Engineer: The target is the antitoxin Xre/MbcA/ParS-like toxin-binding domain-containing protein from Mycobacteriaceae.

Target sequence: MSTHRVEYLASIFTRAQLARWIGVSPSQTSRWASGVERPGPAAAPALIDLEHVYSRARLVWGEEAARIWLESANAFLGGGRPLDVLLTDGPARVLEALDAEMWGGAA

Starting minibinder: SPIVPLTPRQLTFLRRLLADLEEYLEILKRRGDKENQRIARDAIPVVRRAIAEGKGDIPELKRAVAALDRVVRSL

Structure prediction before any mutation:
């Protein structure tokens, strides 16, 4: 697992928030970012999914607004935050929410 | 499906997508990834035309964007 991914995501969401989101300590997130330790099989897919979803959201709004969107309650997701829905349901529903923003929920 | 005008937000999204893809196309060439090169080659003109004309067929654009997203994820 790439240490660059964790370092990149931590620069966007902060190490503290990323750690809280995944459910690990900030020191473990720091070890991942520095390359001393790799994310395990539970965390690695979540980090890959977050990078994917953020890269799509960044195209929609730009960098700061994309982070805010991911952290904000979302009506398309039933009031859940995209960041939380990503962990519980995977990236598909979050990507659908982004598509709805771009294309107006077209049938 | 009808051809409809694109919003400024949609145009900005499509322009950002194409800007990102330039770098990815070079990577695909170096790897010899013919399948993903062909997918990108078919989808990019759809996006480029919509940007140039300021309008497009939304289902067609969604398919082209989805194809390009799959190419990006393959890298």
């Amino acid at each position: 697992m790439s240490t660059h991914r964790v370092e990149y995501l931590a620069s966007i969401f902060t190490r503290a928030q990323l750690a809280r989101w995944i459910g690990v300590s900030p020191s473990q997130t720091s070890r991942w970012a520095s390359g001393v330790e790799r994310p395990g099989p539970a965390a690695a897919p979540a980090l890959i999914d977050l990078e994917h979803v953020y890269s799509r959201a960044r195209l929609v709004w730009g960098e700061e607004a994309a982070r805010i969107w991911l952290e904000s309650a979302n009506a398309f997701l039933g009031g859940g935050r995209p960041l939380d829905v990503l962990l519980t349901d995977g990236p598909a529903r979050v990507l659908e929410a982004l598509d709805a923003e771009m294309w107006g929920g077209a049938a | 499906s009808p051809i409809v005008p694109l919003t400024p937000r949609q145009l900005t999204f499509l322009r950002r997508l194409l800007a990102d893809l330039e770098e990815y196309l070079e990577i695909l060439k170096r790897r010899g990834d013919k399948e993903n090169q062909r997918i990108a080659r078919d989808a990019i003109p759809v996006v480029r035309r919509a940007i140039a004309e300021g309008k497009g067929d939304i289902p067609e654009l969604k398919r082209a964007v989805a194809a390009l997203d799959r190419v990006v994820r393959s890298l």

Analyst: The structures are modeled, and every binding effect drawn from them is a prediction, not a measurement.

Engineer: The first replacement is Q10M. In the binder's helix 1, Q10 rests against target M102 and W103 and hydrogen-bonds to the M102 backbone. Is the mutant predicted to be a stronger or weaker binder than the parent sequence, our best so far?

Analyst: Weaker, as modeled, so Q10 stays. Methionine still meets both residues but cannot donate that hydrogen bond. The loss probably outweighs new contacts from binder I58 to target A106 and binder L61 to target W103.

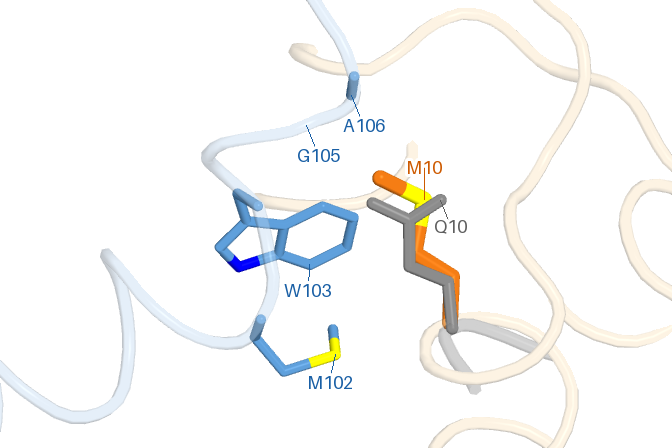
Q10M, with the old side chain gray, the new one orange, and target M102, W103, G105 and A106 blue. In every panel, a dashed line is a polar contact in that particular model; a bond that most other predictions lack is treated as absent in the text.

Engineer: Next come F13L and L14Y in helix 1. Binder F13 nestles among target L59, V60, M102 and W103, while L14 grazes W103. How does this mutant stack up on predicted binding?

Analyst: Far behind the parent sequence, with no reliable placement on the target. Leucine may underfill the hydrophobic patch, or tyrosine may crowd its edge; the effects cannot be separated.

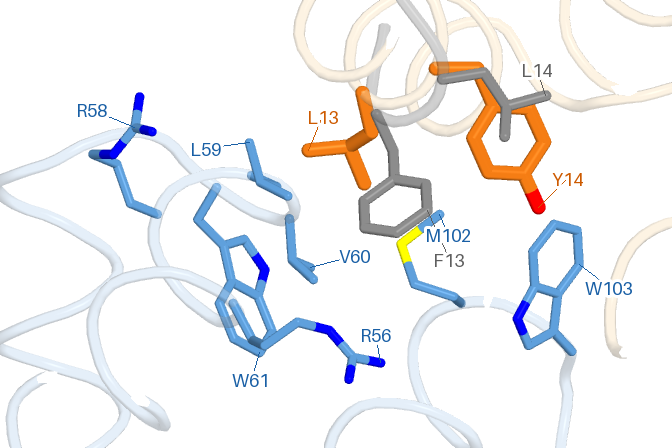
F13L and L14Y laid onto the earlier design's pose, near target L59, V60, M102 and W103.

Engineer: Can you tell me whether F13W alone, in that same patch, improves or worsens binding?

Analyst: It is predicted to worsen it. The bound arrangement is uncertain, so contacts cannot explain why, but tryptophan may be too bulky for a space that suits phenylalanine.

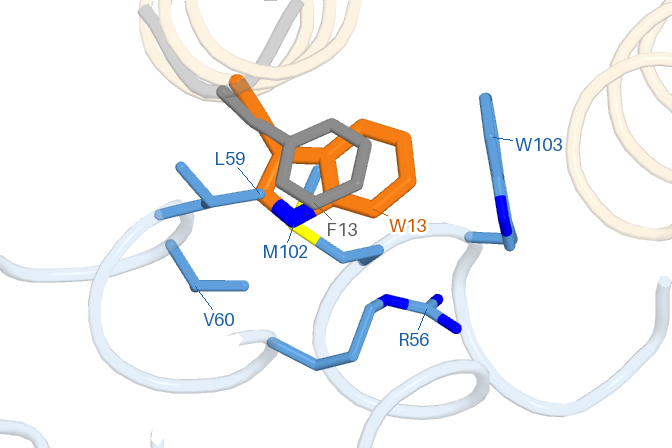
F13W beside target R56, L59, V60, M102 and W103.

Engineer: In helix 3, binder R73 lies against target H52. Would swapping the parent sequence for R73L improve our hit?

Analyst: No, the prediction is a lateral change, so R73 stays. Leucine also reaches H52, suggesting that this contact needs no positive charge.

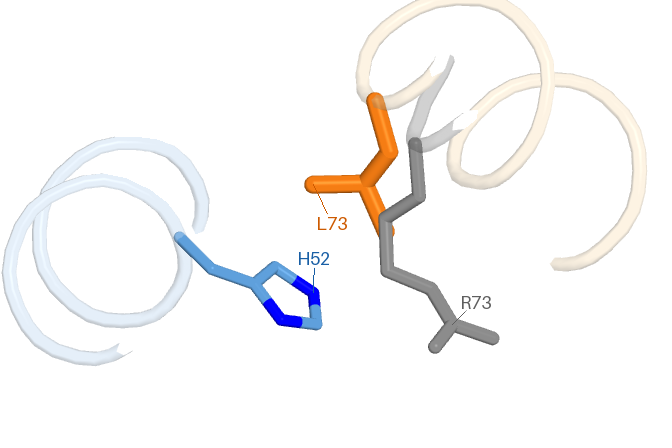
R73L beside target H52.

Engineer: Q10F replaces the glutamine that touches target W103 and bonds to the M102 backbone. Is this mutant a stronger or weaker binder?

Analyst: Much weaker, by prediction, and it finds no dependable position on the target. Like methionine, phenylalanine lacks the hydrogen-bond donor, and its rigid ring may be harder to accommodate.

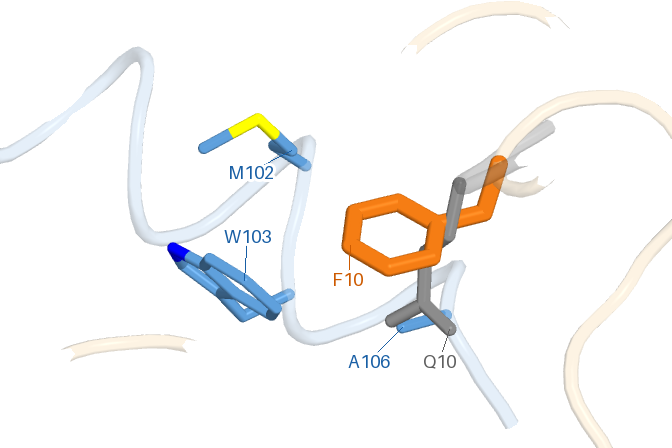
Q10F beside target M102, W103 and A106.

Engineer: Binder E23, in helix 1, has no consistent contact with the target. How does E23R stack up against the parent sequence?

Analyst: Far ahead in predicted binding, so it becomes the parent sequence. R23 sits near target R58, a pairing of like charges that does not explain the gain. Elsewhere, binder R16 adds a hydrogen bond to the target's V60 backbone, while binder R9 and L61 settle against target E101 and W103, respectively. The benefit may be indirect, through better seating of the helices.

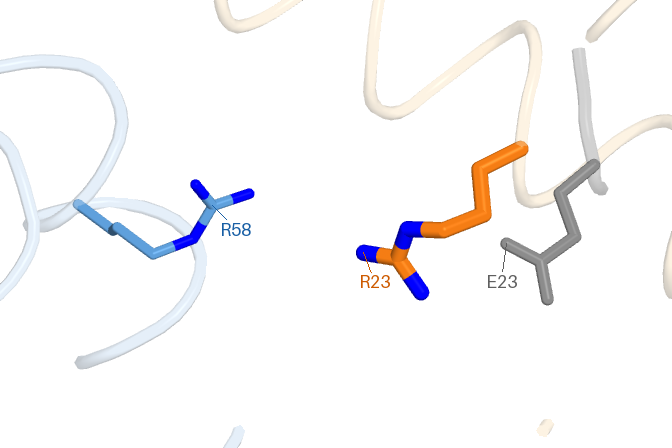
E23R beside target R58.

Engineer: With R23 carried forward, consider L14E plus L75E. Binder L14 skims target W103, and L75, at the binder's tail, brushes target M1. Does the pair improve or worsen binding?

Analyst: It greatly worsens predicted binding, leaving no trustworthy bound arrangement. A charge at 14 could disturb the hydrophobic surroundings or the binder's fold, though L75E may contribute too.

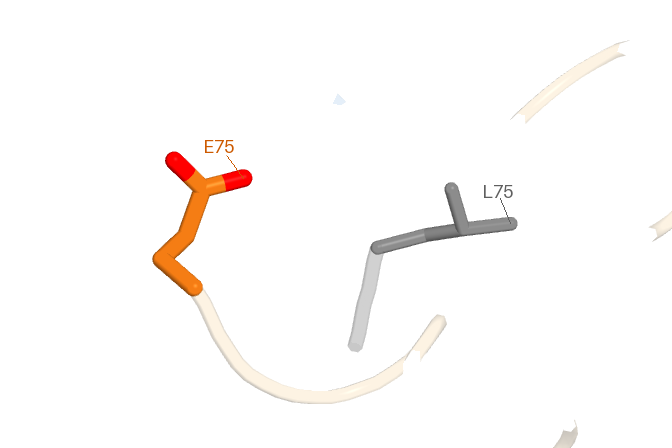
L75E laid onto the earlier design's pose, with no target residue close enough to draw.

Engineer: Binder R16, in helix 1, leans on target L59 and hydrogen-bonds to the backbone of L59 and V60. Would switching to R16A improve our hit?

Analyst: No, a large setback is expected. Alanine hardly reaches L59 and cannot make those bonds. Binder R9 picks up the V60 backbone and L14 meets target W103, but binder V65 and L68 lose target R56 and L59, respectively. The arginine appears to act as an anchor.

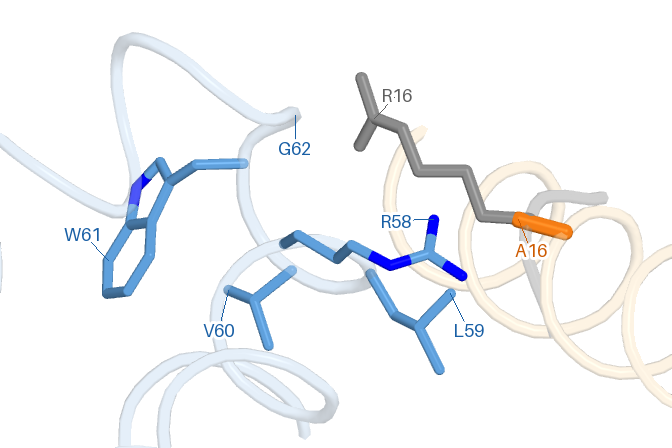
R16A beside target R58, L59, V60, W61 and G62.

Engineer: Now R9L with D69E. In helix 1, R9 touches target W61, E101 and M102, forming a salt bridge with E101. In helix 3, D69 hydrogen-bonds to target H52 and forms a salt bridge with target R56. Stronger or weaker?

Analyst: Much weaker, as computed. L9 touches target V60 and M102 without the salt bridge, while E69 keeps its bridge but loses the H52 bond. Binder F13 also loses target W103, and binder V65 and L68 lose contacts. Either missing polar interaction could be responsible.

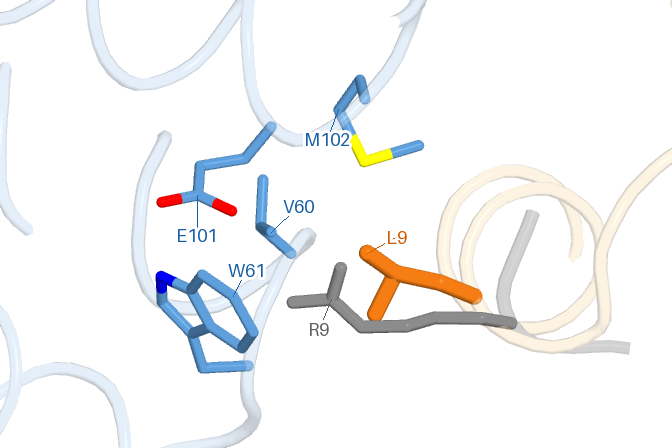
R9L beside target V60, W61, E101 and M102.

Engineer: R73I replaces the binder arginine lying against target H52. How does that mutant stack up?

Analyst: Roughly level in predicted binding, so the parent sequence stands. Isoleucine keeps the H52 contact, and binder V72 gains one with target E51. As with leucine, a nonpolar surface seems sufficient here.

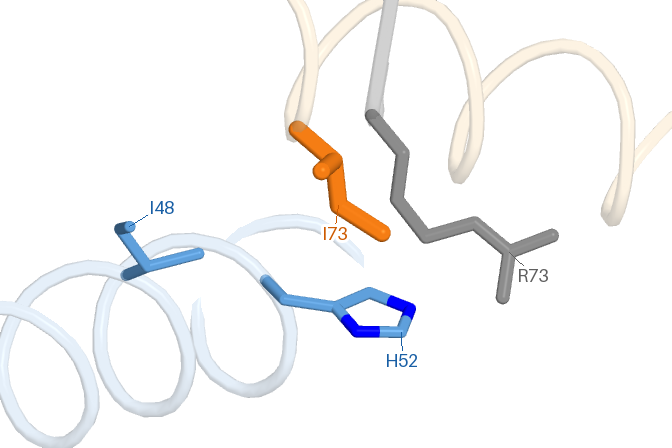
R73I beside target I48 and H52.

Engineer: Take R16Q with L17M. Both binder residues touch target L59, and R16 also bonds to the target backbone. Can you tell me whether this improves or worsens binding?

Analyst: It worsens it sharply in the prediction. Both new residues touch L59, but position 16 loses its backbone bonds, and surrounding contacts rearrange. Glutamine can donate hydrogen bonds yet may be too short here. The share due to L17M is unknown.

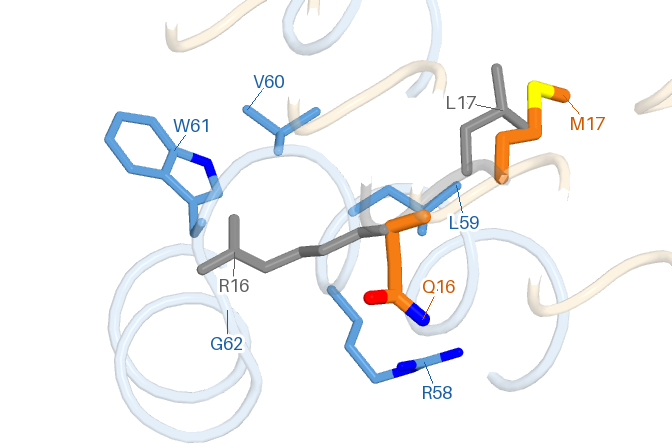
R16Q and L17M beside target R58, L59, V60, W61 and G62.

Engineer: Would R16H, replacing that same backbone-bonding arginine on its own, improve our hit?

Analyst: No, it is a major predicted setback. Histidine retains contact with target L59 but makes no backbone bond, and binder R9 fits less closely against target E101. Touching L59 is apparently not enough without arginine's reach and donors.

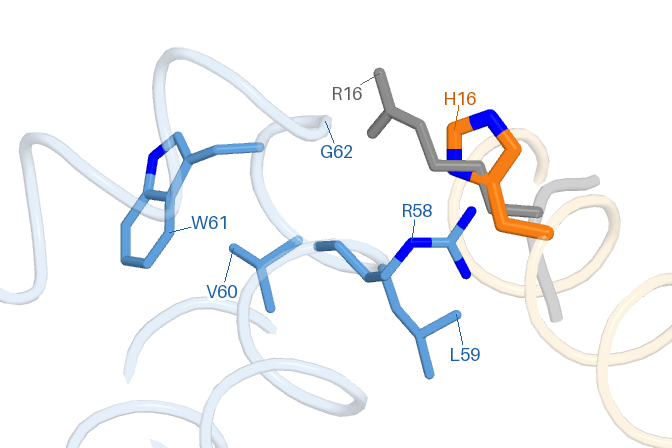
R16H beside target R58, L59, V60, W61 and G62.

Engineer: F13Y with R16F changes both the ring in the target's hydrophobic patch and the arginine bonded to its backbone. Is this mutant stronger or weaker than the parent sequence?

Analyst: Far weaker, as modeled. Y13 keeps the patch contacts and adds a hydrogen bond to target R56, whereas F16 only grazes target L59. Losing the arginine's bonds is a likely cause, given the other replacements at 16, but tyrosine's own effect is unresolved.

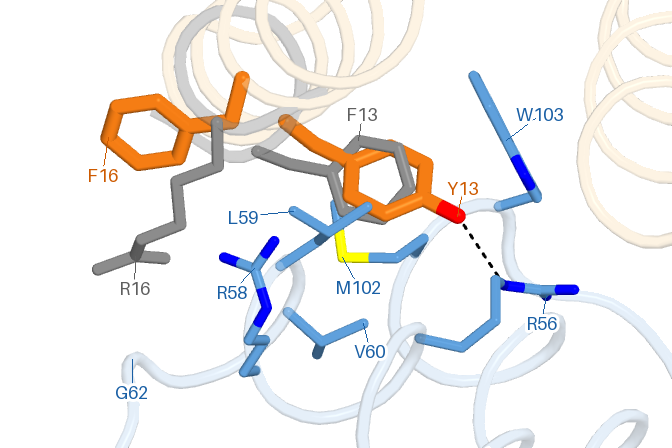
F13Y and R16F beside target R56, L59, V60, M102 and W103.

Engineer: In helix 3, binder L68 touches target L59, and V72 touches target S55. How does L68Y with V72F stack up?

Analyst: Ahead on predicted binding, so both join R23 in the parent sequence. Y68 hydrogen-bonds to S55 and lies against target R56 and L59, while F72 spreads over target E51, H52 and S55. Binder R73 gains a salt bridge to target D49 and a hydrogen bond to H52, and binder L14 meets target W103, though R16 loses its bond to target V60. The larger rings probably cover this target helix better, but neither earns the credit alone.

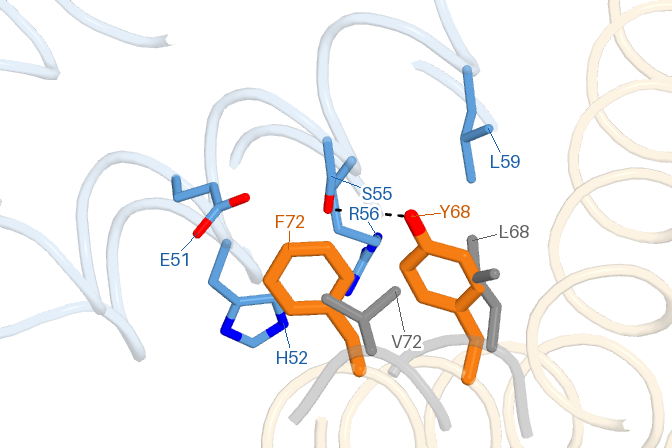
L68Y and V72F beside target E51, H52, S55, R56 and L59.

Engineer: Y68Q replaces the tyrosine now contacting target S55, R56 and L59. Does it improve or worsen binding?

Analyst: It is expected to worsen it, so Y68 stays. Glutamine only brushes those residues and loses the S55 bond. Binder R73 also loses its salt bridge, and L14 its contact with target W103. Polarity alone seems insufficient; tyrosine's ring probably supplies surface while positioning its hydroxyl.

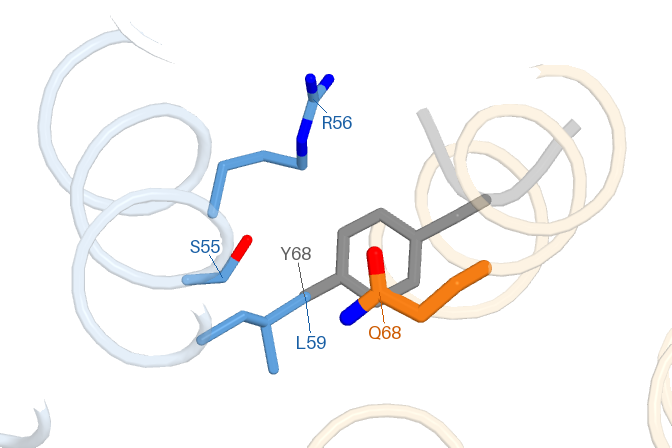
Y68Q beside target S55, R56 and L59.

Engineer: Binder I58 and K62, in helix 3, both rest against target W103. Would swapping the parent sequence for I58V plus K62A improve our hit?

Analyst: No, it is predicted to be a lateral change, and neither is kept. V58 still meets W103 and adds target A107, which A62 just skims. Binder R9 gains target W61, while L14 loses W103. This edge seems to tolerate smaller side chains.

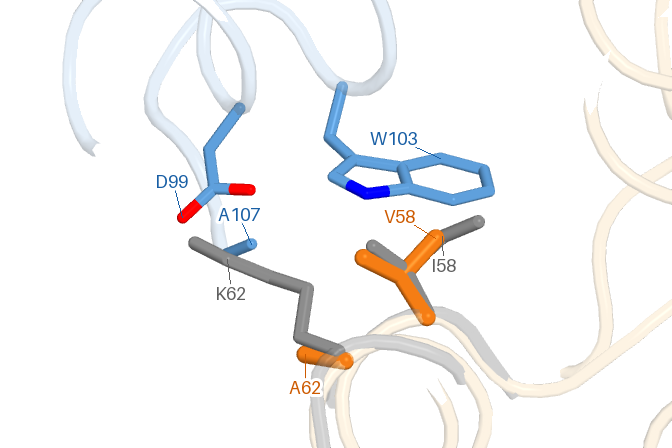
I58V and K62A beside target D99, W103 and A107.

Engineer: Which design comes out best overall?

Analyst: The one carrying E23R, L68Y and V72F. It is predicted to bind far better than the starting design, and its interface is modeled with confidence.

Final sequence: SPIVPLTPRQLTFLRRLLADLERYLEILKRRGDKENQRIARDAIPVVRRAIAEGKGDIPELKRAVAAYDRVFRSL

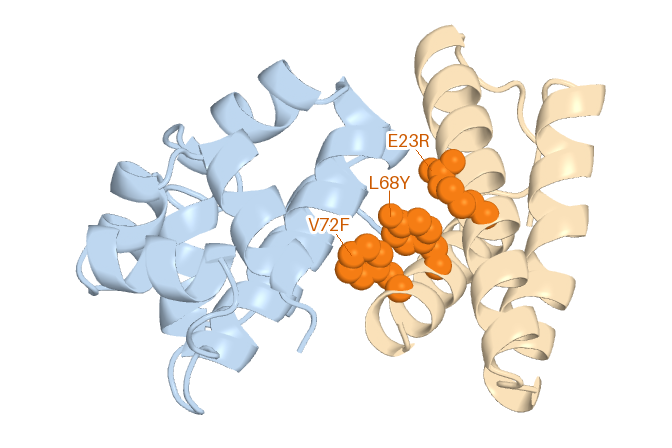
The final complex, with the target pale blue, the binder pale orange and side chains that differ from the start as orange spheres.

Engineer: What does this target want from a binder?

Analyst: The predictions favor a fitted hydrophobic center bordered by well-placed polar groups. On binder helix 1, that means phenylalanine at 13 against target L59, V60, M102 and W103, with glutamine at 10 and arginine at 16 bonding to the target backbone. Binder R9 and D20 pair with target E101 and R58, though neither is tested alone. Arginine is strongly favored over glutamate at 23, for reasons the contacts leave unclear.

On helix 3, they favor tyrosine at 68 together with phenylalanine at 72, covering the target helix around S55, while binder D69 engages target H52 and R56. Binder positions 58 and 62 tolerate trimming. Position 73 accepts leucine or isoleucine, but those comparisons predate its salt bridge to target D49.

The predictions argue against removing the backbone hydrogen bonds at 10 and 16, or enlarging 13 to tryptophan. Tyrosine or glutamate at 14, leucine at 9 or 13, and glutamate at 69 also warrant caution, although that evidence comes only from paired replacements.